Designing a minibinder against a Nocardia prevent-host-death protein

The target is the prevent-host-death protein from Nocardia: MYQVSDLAGARRREFLDEAKQSSASLRDTDGSVLVMLAAQRIAALTEAAAVTTQLFTAEAVLARTSTPTPVELGGLAWLSEFDSDDRAEALSEIRNALVLTVTSEDPTPLREALHAWVTTAAVMRDPQRRAVHTEPGVESDYVEVGEPRPSGDA

The starting minibinder is: SLFLELYRQLIEYLEDNNLEDKLTPKQLEELYEMFIELAKIIKDDGSPDPPKIFRYAIKRIVKKILR

Co-folded model of the target and the binder:
Amino acid sequence: MYQVSDLAGARRREFLDEAKQSSASLRDTDGSVLVMLAAQRIAALTEAAAVTTQLFTAEAVLARTSTPTPVELGGLAWLSEFDSDDRAEALSEIRNALVLTVTSEDPTPLREALHAWVTTAAVMRDPQRRAVHTEPGVESDYVEVGEPRPSGDA
Amino acid sequence: SLFLELYRQLIEYLEDNNLEDKLTPKQLEELYEMFIELAKIIKDDGSPDPPKIFRYAIKRIVKKILR
Repeated sequence: MYQVSDLAGARRREFLDEAKQSSASLRDTDGSVLVMLAAQRIAALTEAAAVTTQLFTAEAVLARTSTPTPVELGGLAWLSEFDSDDRAEALSEIRNALVLTVTSEDPTPLREALHAWVTTAAVMRDPQRRAVHTEPGVESDYVEVGEPRPSGDA
Repeated sequence: SLFLELYRQLIEYLEDNNLEDKLTPKQLEELYEMFIELAKIIKDDGSPDPPKIFRYAIKRIVKKILR
């Protein structure tokens, strides 16, 4: 346990190093206890809490209908781009990523799972995505894609 | 390059699932167009694990094309 005065003194480095390694507790002059920890650890918990709420909402909607609207699905509106089998797989993977994110205190598993599904939904959404694909910047990438398959790739 | 790595994975996916001979020329063209869009999104987003995102997406893209 550290005191507020330690932040201005010789123990400041020790406090910061402990906070980075695990967490460091600080007692303020009013007696309240504050905890300092790495930002990614708190991001994991706050992001997991938010997605848990979204997951409960989506599961409740999908229990009542096979044709959910984006508005009904809320924060997981992108699920409307998928069939029921893919939706079930997405929700299962999000649940697993939530557990891993919370237990590891690392937001990466949850962010990667959501990003993968959201990116897939964006590509599947409609032919309008392909029209954006033909804009000037996209045409340069199209020419690059015409390169032959590497024959010597190990 | 990221694009060449993802293209290699596309070819590998098609081979592993015996899809090279099952897709018509029109379906292959559509697959290639959707692959380009996917690759741009992955590149623009700066994902730490592009192969994982690709594996998630390519399965659904091929499923959509075959329907």

All structures and binding outcomes here are computed predictions, not laboratory measurements.

Versus the starting design, our first incumbent, the mutant carrying F3A, A57N and R60K is predicted to bind worse. The binder's Phe3 originally touches target Val145, and its Ala57 rests on target Thr120. Its Arg60, in helix 3, lies against target Phe82, Trp117, Thr120 and Met124 while forming salt bridges to Asp86 and Glu89. The mutant cannot be placed reliably on the target, and no single mutation can be blamed.

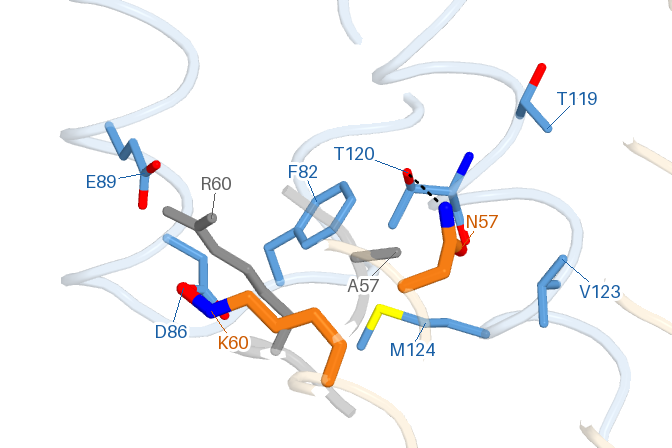
R60K and A57N near target Asp86, Glu89 and Thr120, with old side chains gray, new ones orange and target residues blue. Only one of the repeated predictions is pictured each time, with dashes for its possible hydrogen bonds; only those that persist from model to model count as bonds in the text.

Introduce R60L alone and what you get is a decline in predicted binding. Leucine is hydrophobic, like arginine's stalk, but has neither its reach nor the charge that pairs with target Asp86 and Glu89. With no dependable model of the complex, we cannot tell which loss matters.

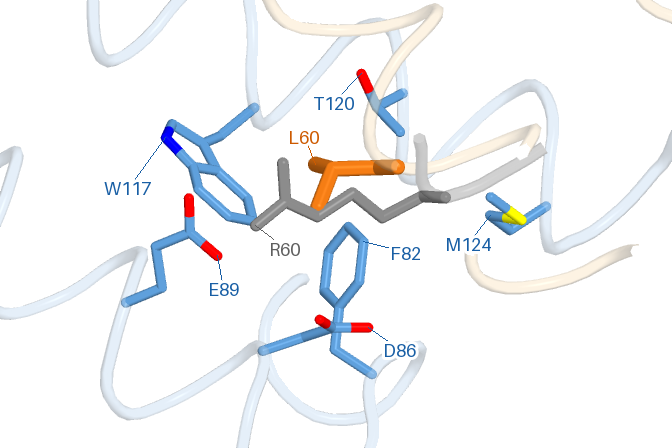
R60L among target Phe82, Asp86, Glu89 and Trp117.

In our computational screen, combining I36S, D49R and K64D is predicted to weaken binding. In the incumbent, Ile36 touches target Tyr142, loop residue Asp49 has no lasting partner, and Lys64 hydrogen-bonds to the backbone of target Met124. Aspartate cannot donate that bond, a possible cost, but the mutant's placement is uncertain and the effects cannot be separated.

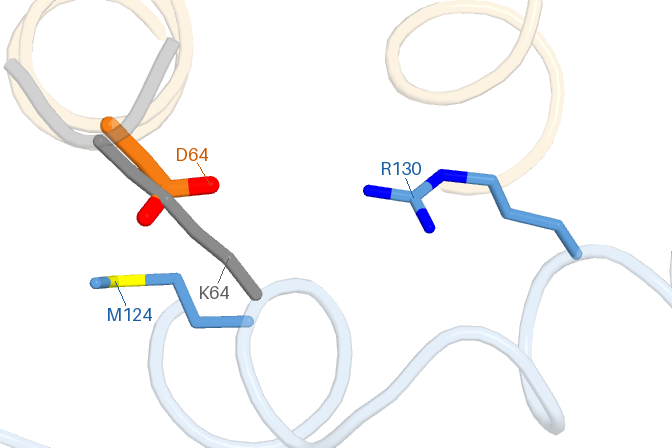
K64D overlaid on the earlier design's pose, beside target Met124 and Arg130.

Swapped into the incumbent, I36K, D49N and Y56I greatly boost predicted binding. The binder shifts, Lys36 gives up the contact with target Tyr142, and Asn49 gains a hydrogen bond to target Glu112, plausibly because a neutral amide suits that acid better than aspartate does. Where Tyr56 hydrogen-bonded to target Glu93 and touched Ala116 and Trp117, Ile56 keeps only Trp117. Credit belongs to the set, and all three mutations carry forward in the new incumbent.

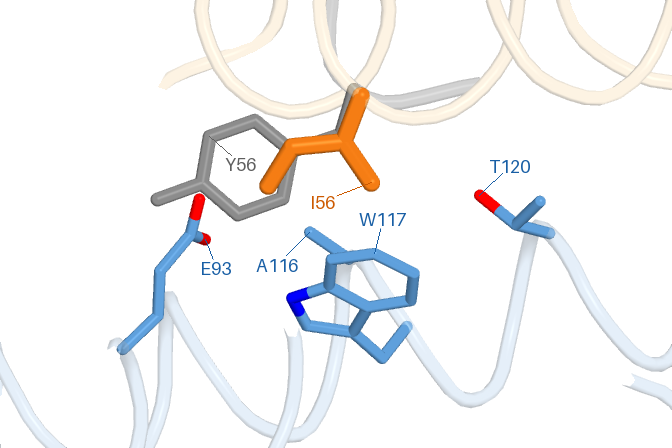
Y56I beside target Glu93, Ala116, Trp117 and Thr120.

R60T is likely a wash, with predicted binding about the same. Threonine still touches target Phe82 and Asp86 but loses arginine's salt bridges and wider packing. As the binder shifts, some other contacts go, while its Lys59 pairs with target Asp86 and its Lys52 and Ile56 gain packing, which may compensate. The incumbent keeps Arg60.

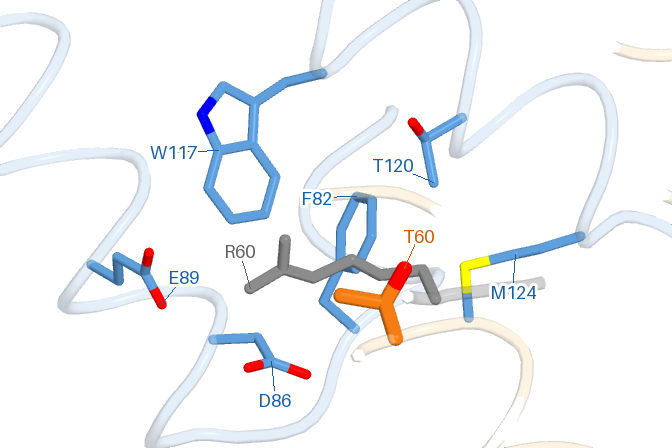
R60T among target Phe82, Asp86, Glu89 and Met124.

Versus the incumbent, K64F is predicted to bind far worse. Phenylalanine, near the end of binder helix 3, still leans on target Met124, but the hydrogen bond to that residue's backbone disappears and the pose shifts. Hydrophobic contact alone appears insufficient here.

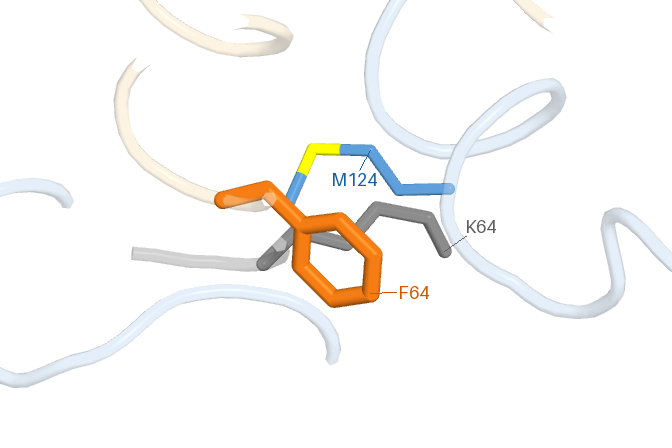
K64F beside target Met124.

Introduce P48Y and you get essentially no shift in predicted binding. In the binder's loop, Pro48 rests on target Glu112, whereas tyrosine rests on target His115. The pose adjusts, and binder Lys52 gains a salt bridge to target Glu93. This looks like an even exchange, and Pro48 stays.

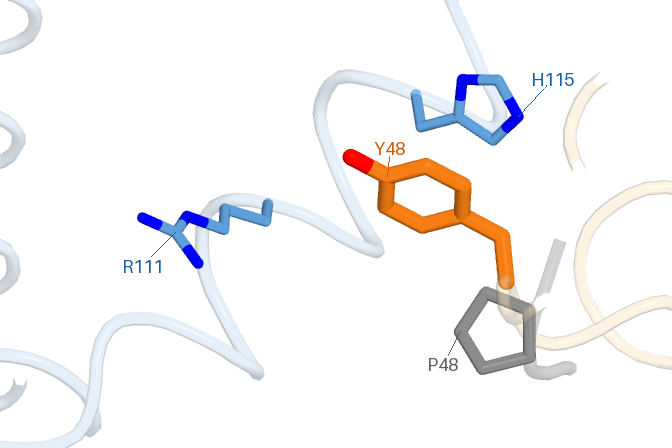
P48Y near target Arg111 and His115, with the old binder overlaid on the new pose.

In our screen, D45S is predicted to weaken binding sharply. Asp45, in binder helix 2, both hydrogen-bonds to target His115 and nestles against it. Serine keeps only the bond, and in the shifted pose binder Pro48 and Arg60 lose target Glu112 and Met124, respectively. Aspartate's size or charge may matter beyond the hydrogen bond itself.

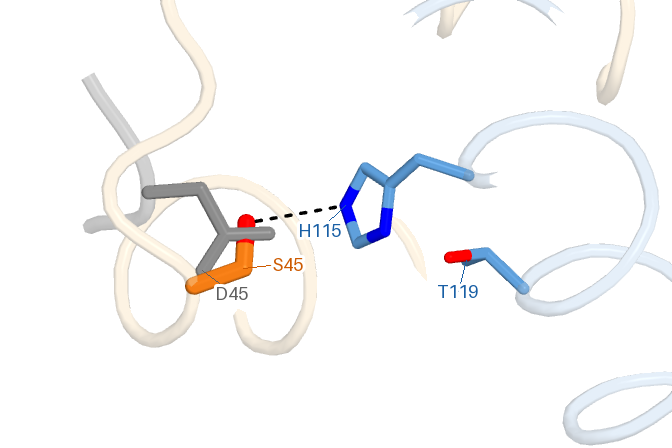
D45S beside target His115 and Thr119.

Swapped into the incumbent, M34Q severely impairs modelled binding. Met34, in binder helix 2, lies against target Val123 and Arg129, while the mutant has no trustworthy bound arrangement. Glutamine is similar in length but polar, which suggests that methionine's nonpolar character is what suits this spot.

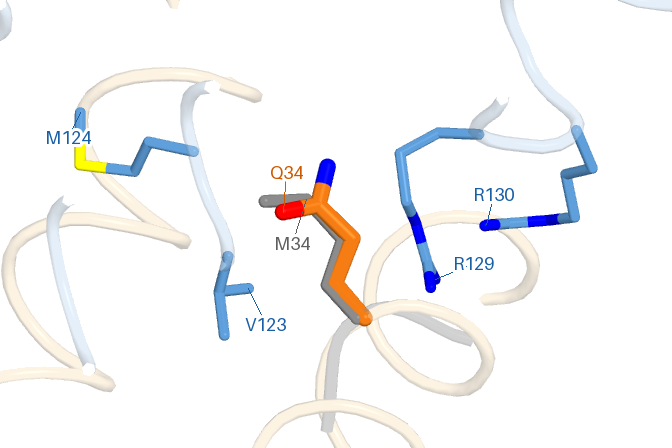
M34Q overlaid on the earlier design's pose, near target Val123, Met124 and Arg129.

The combination of E20F, D45Y and A57S is likely a major setback for predicted binding. The binder's Glu20 is a loop residue without a steady partner, while its Asp45 holds target His115 and its Ala57 meets target Thr120. Losing Asp45 again is a reasonable suspect, but the complex is too uncertain to read and the other mutations may contribute.

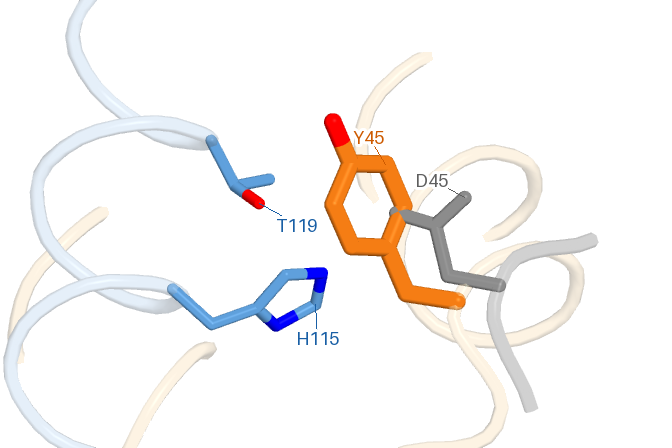
D45Y overlaid on the earlier design's pose, beside target His115 and Thr119.

Versus the incumbent, the mutant with E20F, L38A and A57S is expected to bind far worse. On the binder, Phe20 finds no stable contact, Ala38 meets target Val123 with a smaller side chain than leucine's, and Ser57 hydrogen-bonds to target Thr120 where alanine simply packed. The pose shifts and binder Pro48 leaves target Glu112. A new hydrogen bond does not guarantee a better design.

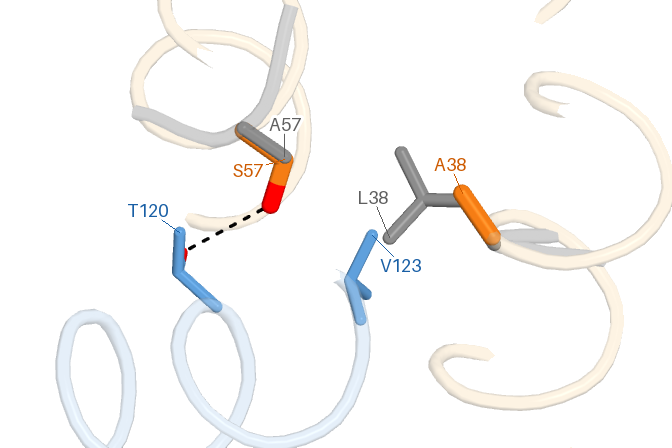
A57S and L38A near target Thr120 and Val123, with the old binder overlaid on the new pose.

Introduce L31D and the result is a steep decline in computed binding. Neither leucine nor aspartate at this binder position makes a lasting target contact, so direct contacts do not explain it. The binder adopts a different pose, perhaps because a charge in helix 2 disturbs its own packing.

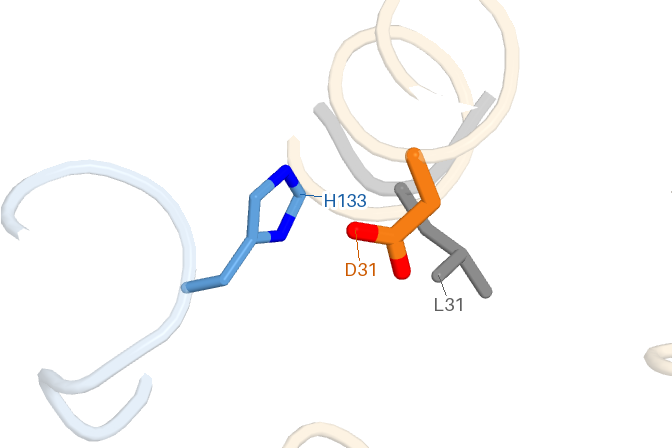
L31D with target His133, the old binder overlaid on the new pose.

In our screen, E33V, K64R and R67E together are predicted to weaken binding greatly. The binder's Val33 loses glutamate's contact with target Arg130, and its Arg64 touches target Met124 without lysine's backbone hydrogen bond. At the binder's tail, Glu67 puts a negative charge near target Asp83, where arginine made a salt bridge. Any of these could hurt, and the shifted binder also loses packing on target Val123 and Thr119.

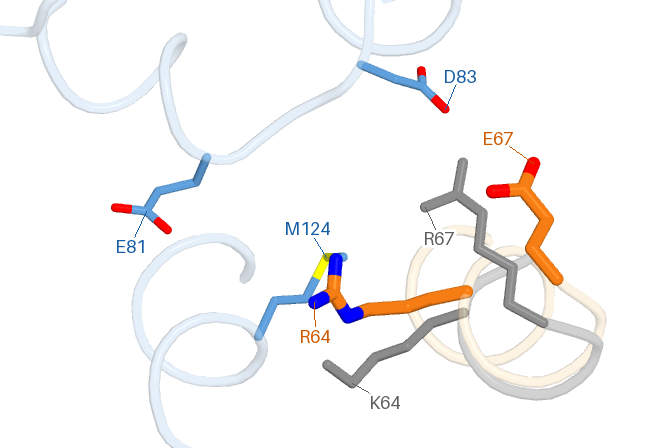
K64R and R67E near target Glu81, Asp83 and Met124.

Swapped into the incumbent, R60Q strongly impairs predicted binding. Glutamine retains target Phe82, Thr120 and Met124 and hydrogen-bonds to Asp86, but loses Trp117 and the salt bridges. Lost charge cannot be the whole reason, since threonine is tolerated. This mutant also shifts and finds substitute salt bridges, from binder Arg55 to target Glu89 and Glu93, so the contacts leave the difference unexplained.

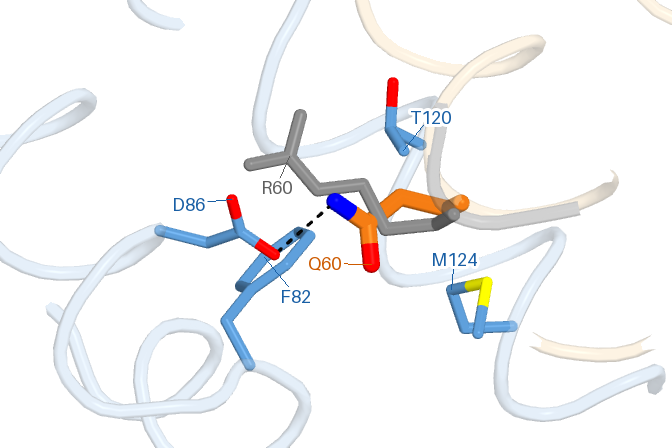
R60Q among target Phe82, Asp86, Thr120 and Met124, with the old binder overlaid on the new pose.

L38K is likely a large setback, according to the prediction. The binder's Leu38 sits against target Val123, a natural nonpolar pairing. In a different pose, lysine instead touches target His133 and hydrogen-bonds to the backbone of Val132 and Glu135. A charge probably suits the valine patch poorly, and the new contacts apparently do not make up for it.

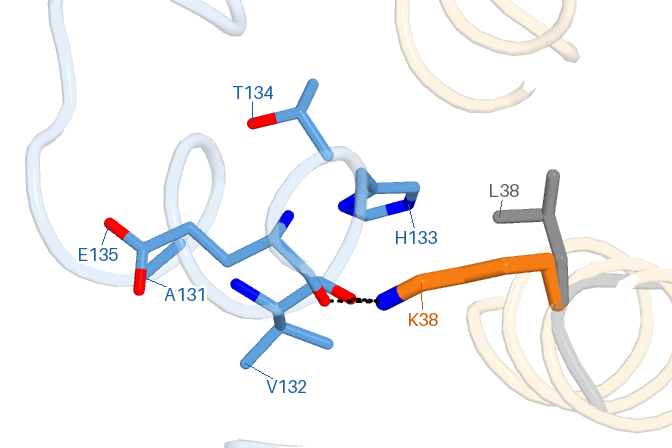
L38K near target Val132, His133 and Glu135, with the old binder overlaid on the new pose.

Versus the incumbent, the mutant with L31W, E37Y and I61F is modelled to bind much worse. The binder docks differently, with position 31 still lacking a steady partner. Its Tyr37 hydrogen-bonds to target Asp126 and touches Arg129, but gives up glutamate's salt bridge to that arginine. Its Phe61 loses isoleucine's contact with target Val123. The aromatic bulk may be hard to accommodate, though no one mutation is isolated.

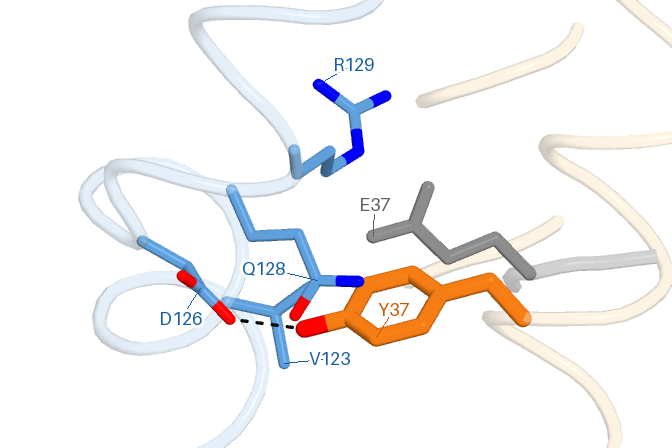
E37Y near target Asp126 and Arg129, with the old binder overlaid on the new pose.

Introduce M34E, L38N and I41Q and you get a large drop in predicted binding. The original side chains form a nonpolar stripe along binder helix 2, covering target Val123 and Thr119. Making the whole stripe polar probably removes that hydrophobic fit, and no convincing complex emerges.

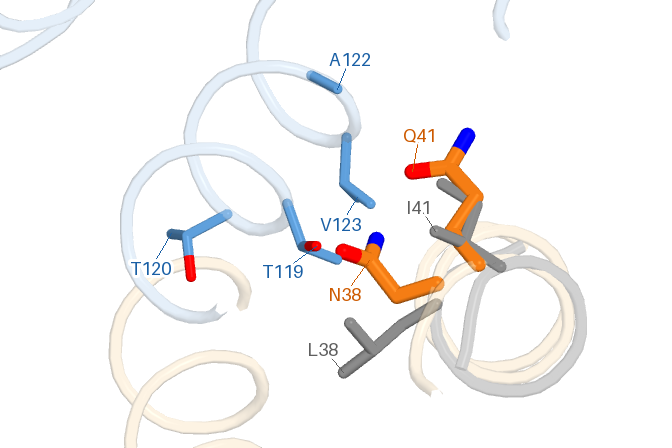
I41Q and L38N overlaid on the earlier design's pose, near target Thr119, Ala122 and Val123.

In our screen, L38A alone is predicted to weaken binding. Alanine still reaches target Val123, but its neighbours rearrange: binder Met34 loses that valine, and binder Ile41 moves onto it from target Thr119. Leucine's bulk may keep helix 2 seated. The decline is milder than when E20F and A57S accompany it, suggesting that one or both add a cost.

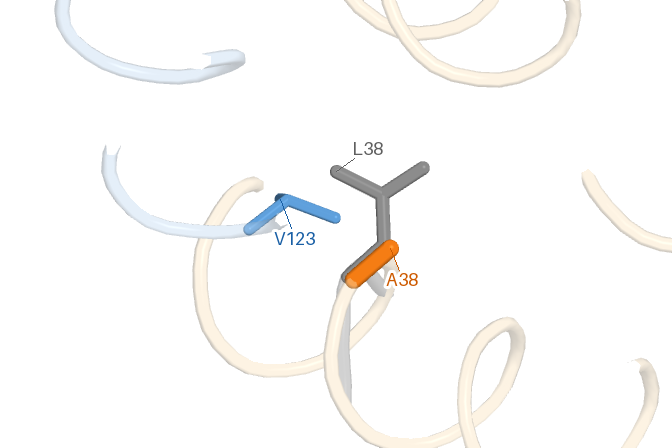
L38A beside target Val123, with the old binder overlaid on the new pose.

Swapped into the incumbent, I53A boosts predicted binding. Ile53, in binder helix 3, touches target Ala116 and Thr119, and alanine keeps only Ala116. In the adjusted pose, binder Pro48 reaches target His115, while binder Lys52 lies against target Glu112 and forms a salt bridge with Glu93. The smaller side chain may let its neighbours settle closer. This mutant becomes the incumbent.

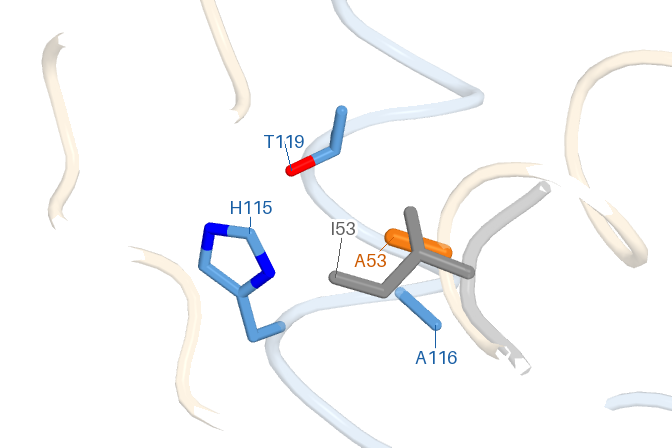
I53A beside target His115, Ala116 and Thr119.

The best design overall carries I36K, D49N, I53A and Y56I. It is predicted to bind far better than the start, with a confidently modelled interface.

Its sequence is: SLFLELYRQLIEYLEDNNLEDKLTPKQLEELYEMFKELAKIIKDDGSPNPPKAFRIAIKRIVKKILR

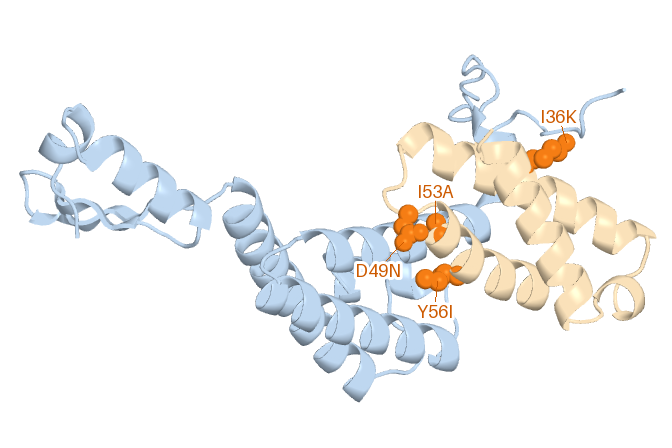
The final complex, with the target pale blue, the binder pale orange and side chains that differ from the start as orange spheres.

The predictions favor a binder that lays a nonpolar face over the target helix running through Ala116, Trp117, Thr119, Thr120, Val123 and Met124. On the binder, that means sizeable hydrophobic side chains at Met34 and Leu38 and a small one at Ala53. Its Ile41, Ile56, Ala57 and Ile61 complete the face, although these positions are tested only in combinations.

Around that face, the predictions favor matched polar partners: binder Asp45 for target His115, binder Asn49 for target Glu112, and binder Lys64 for the backbone of target Met124. The binder's Lys52, Arg60 and Lys63 supply positive charge to the target's acidic Asp83, Asp86, Glu89 and Glu93. Threonine at binder position 60 and tyrosine at 48 are tolerated without predicted gain.

The predictions argue against polar replacements for binder Leu31, Met34 or Leu38, shrinking Leu38 or Asp45, leucine or glutamine at position 60, and phenylalanine at 64. On weaker evidence from combined mutations, they also discourage added aromatic bulk at binder positions 31, 37 and 61, and a negative charge facing target Asp83.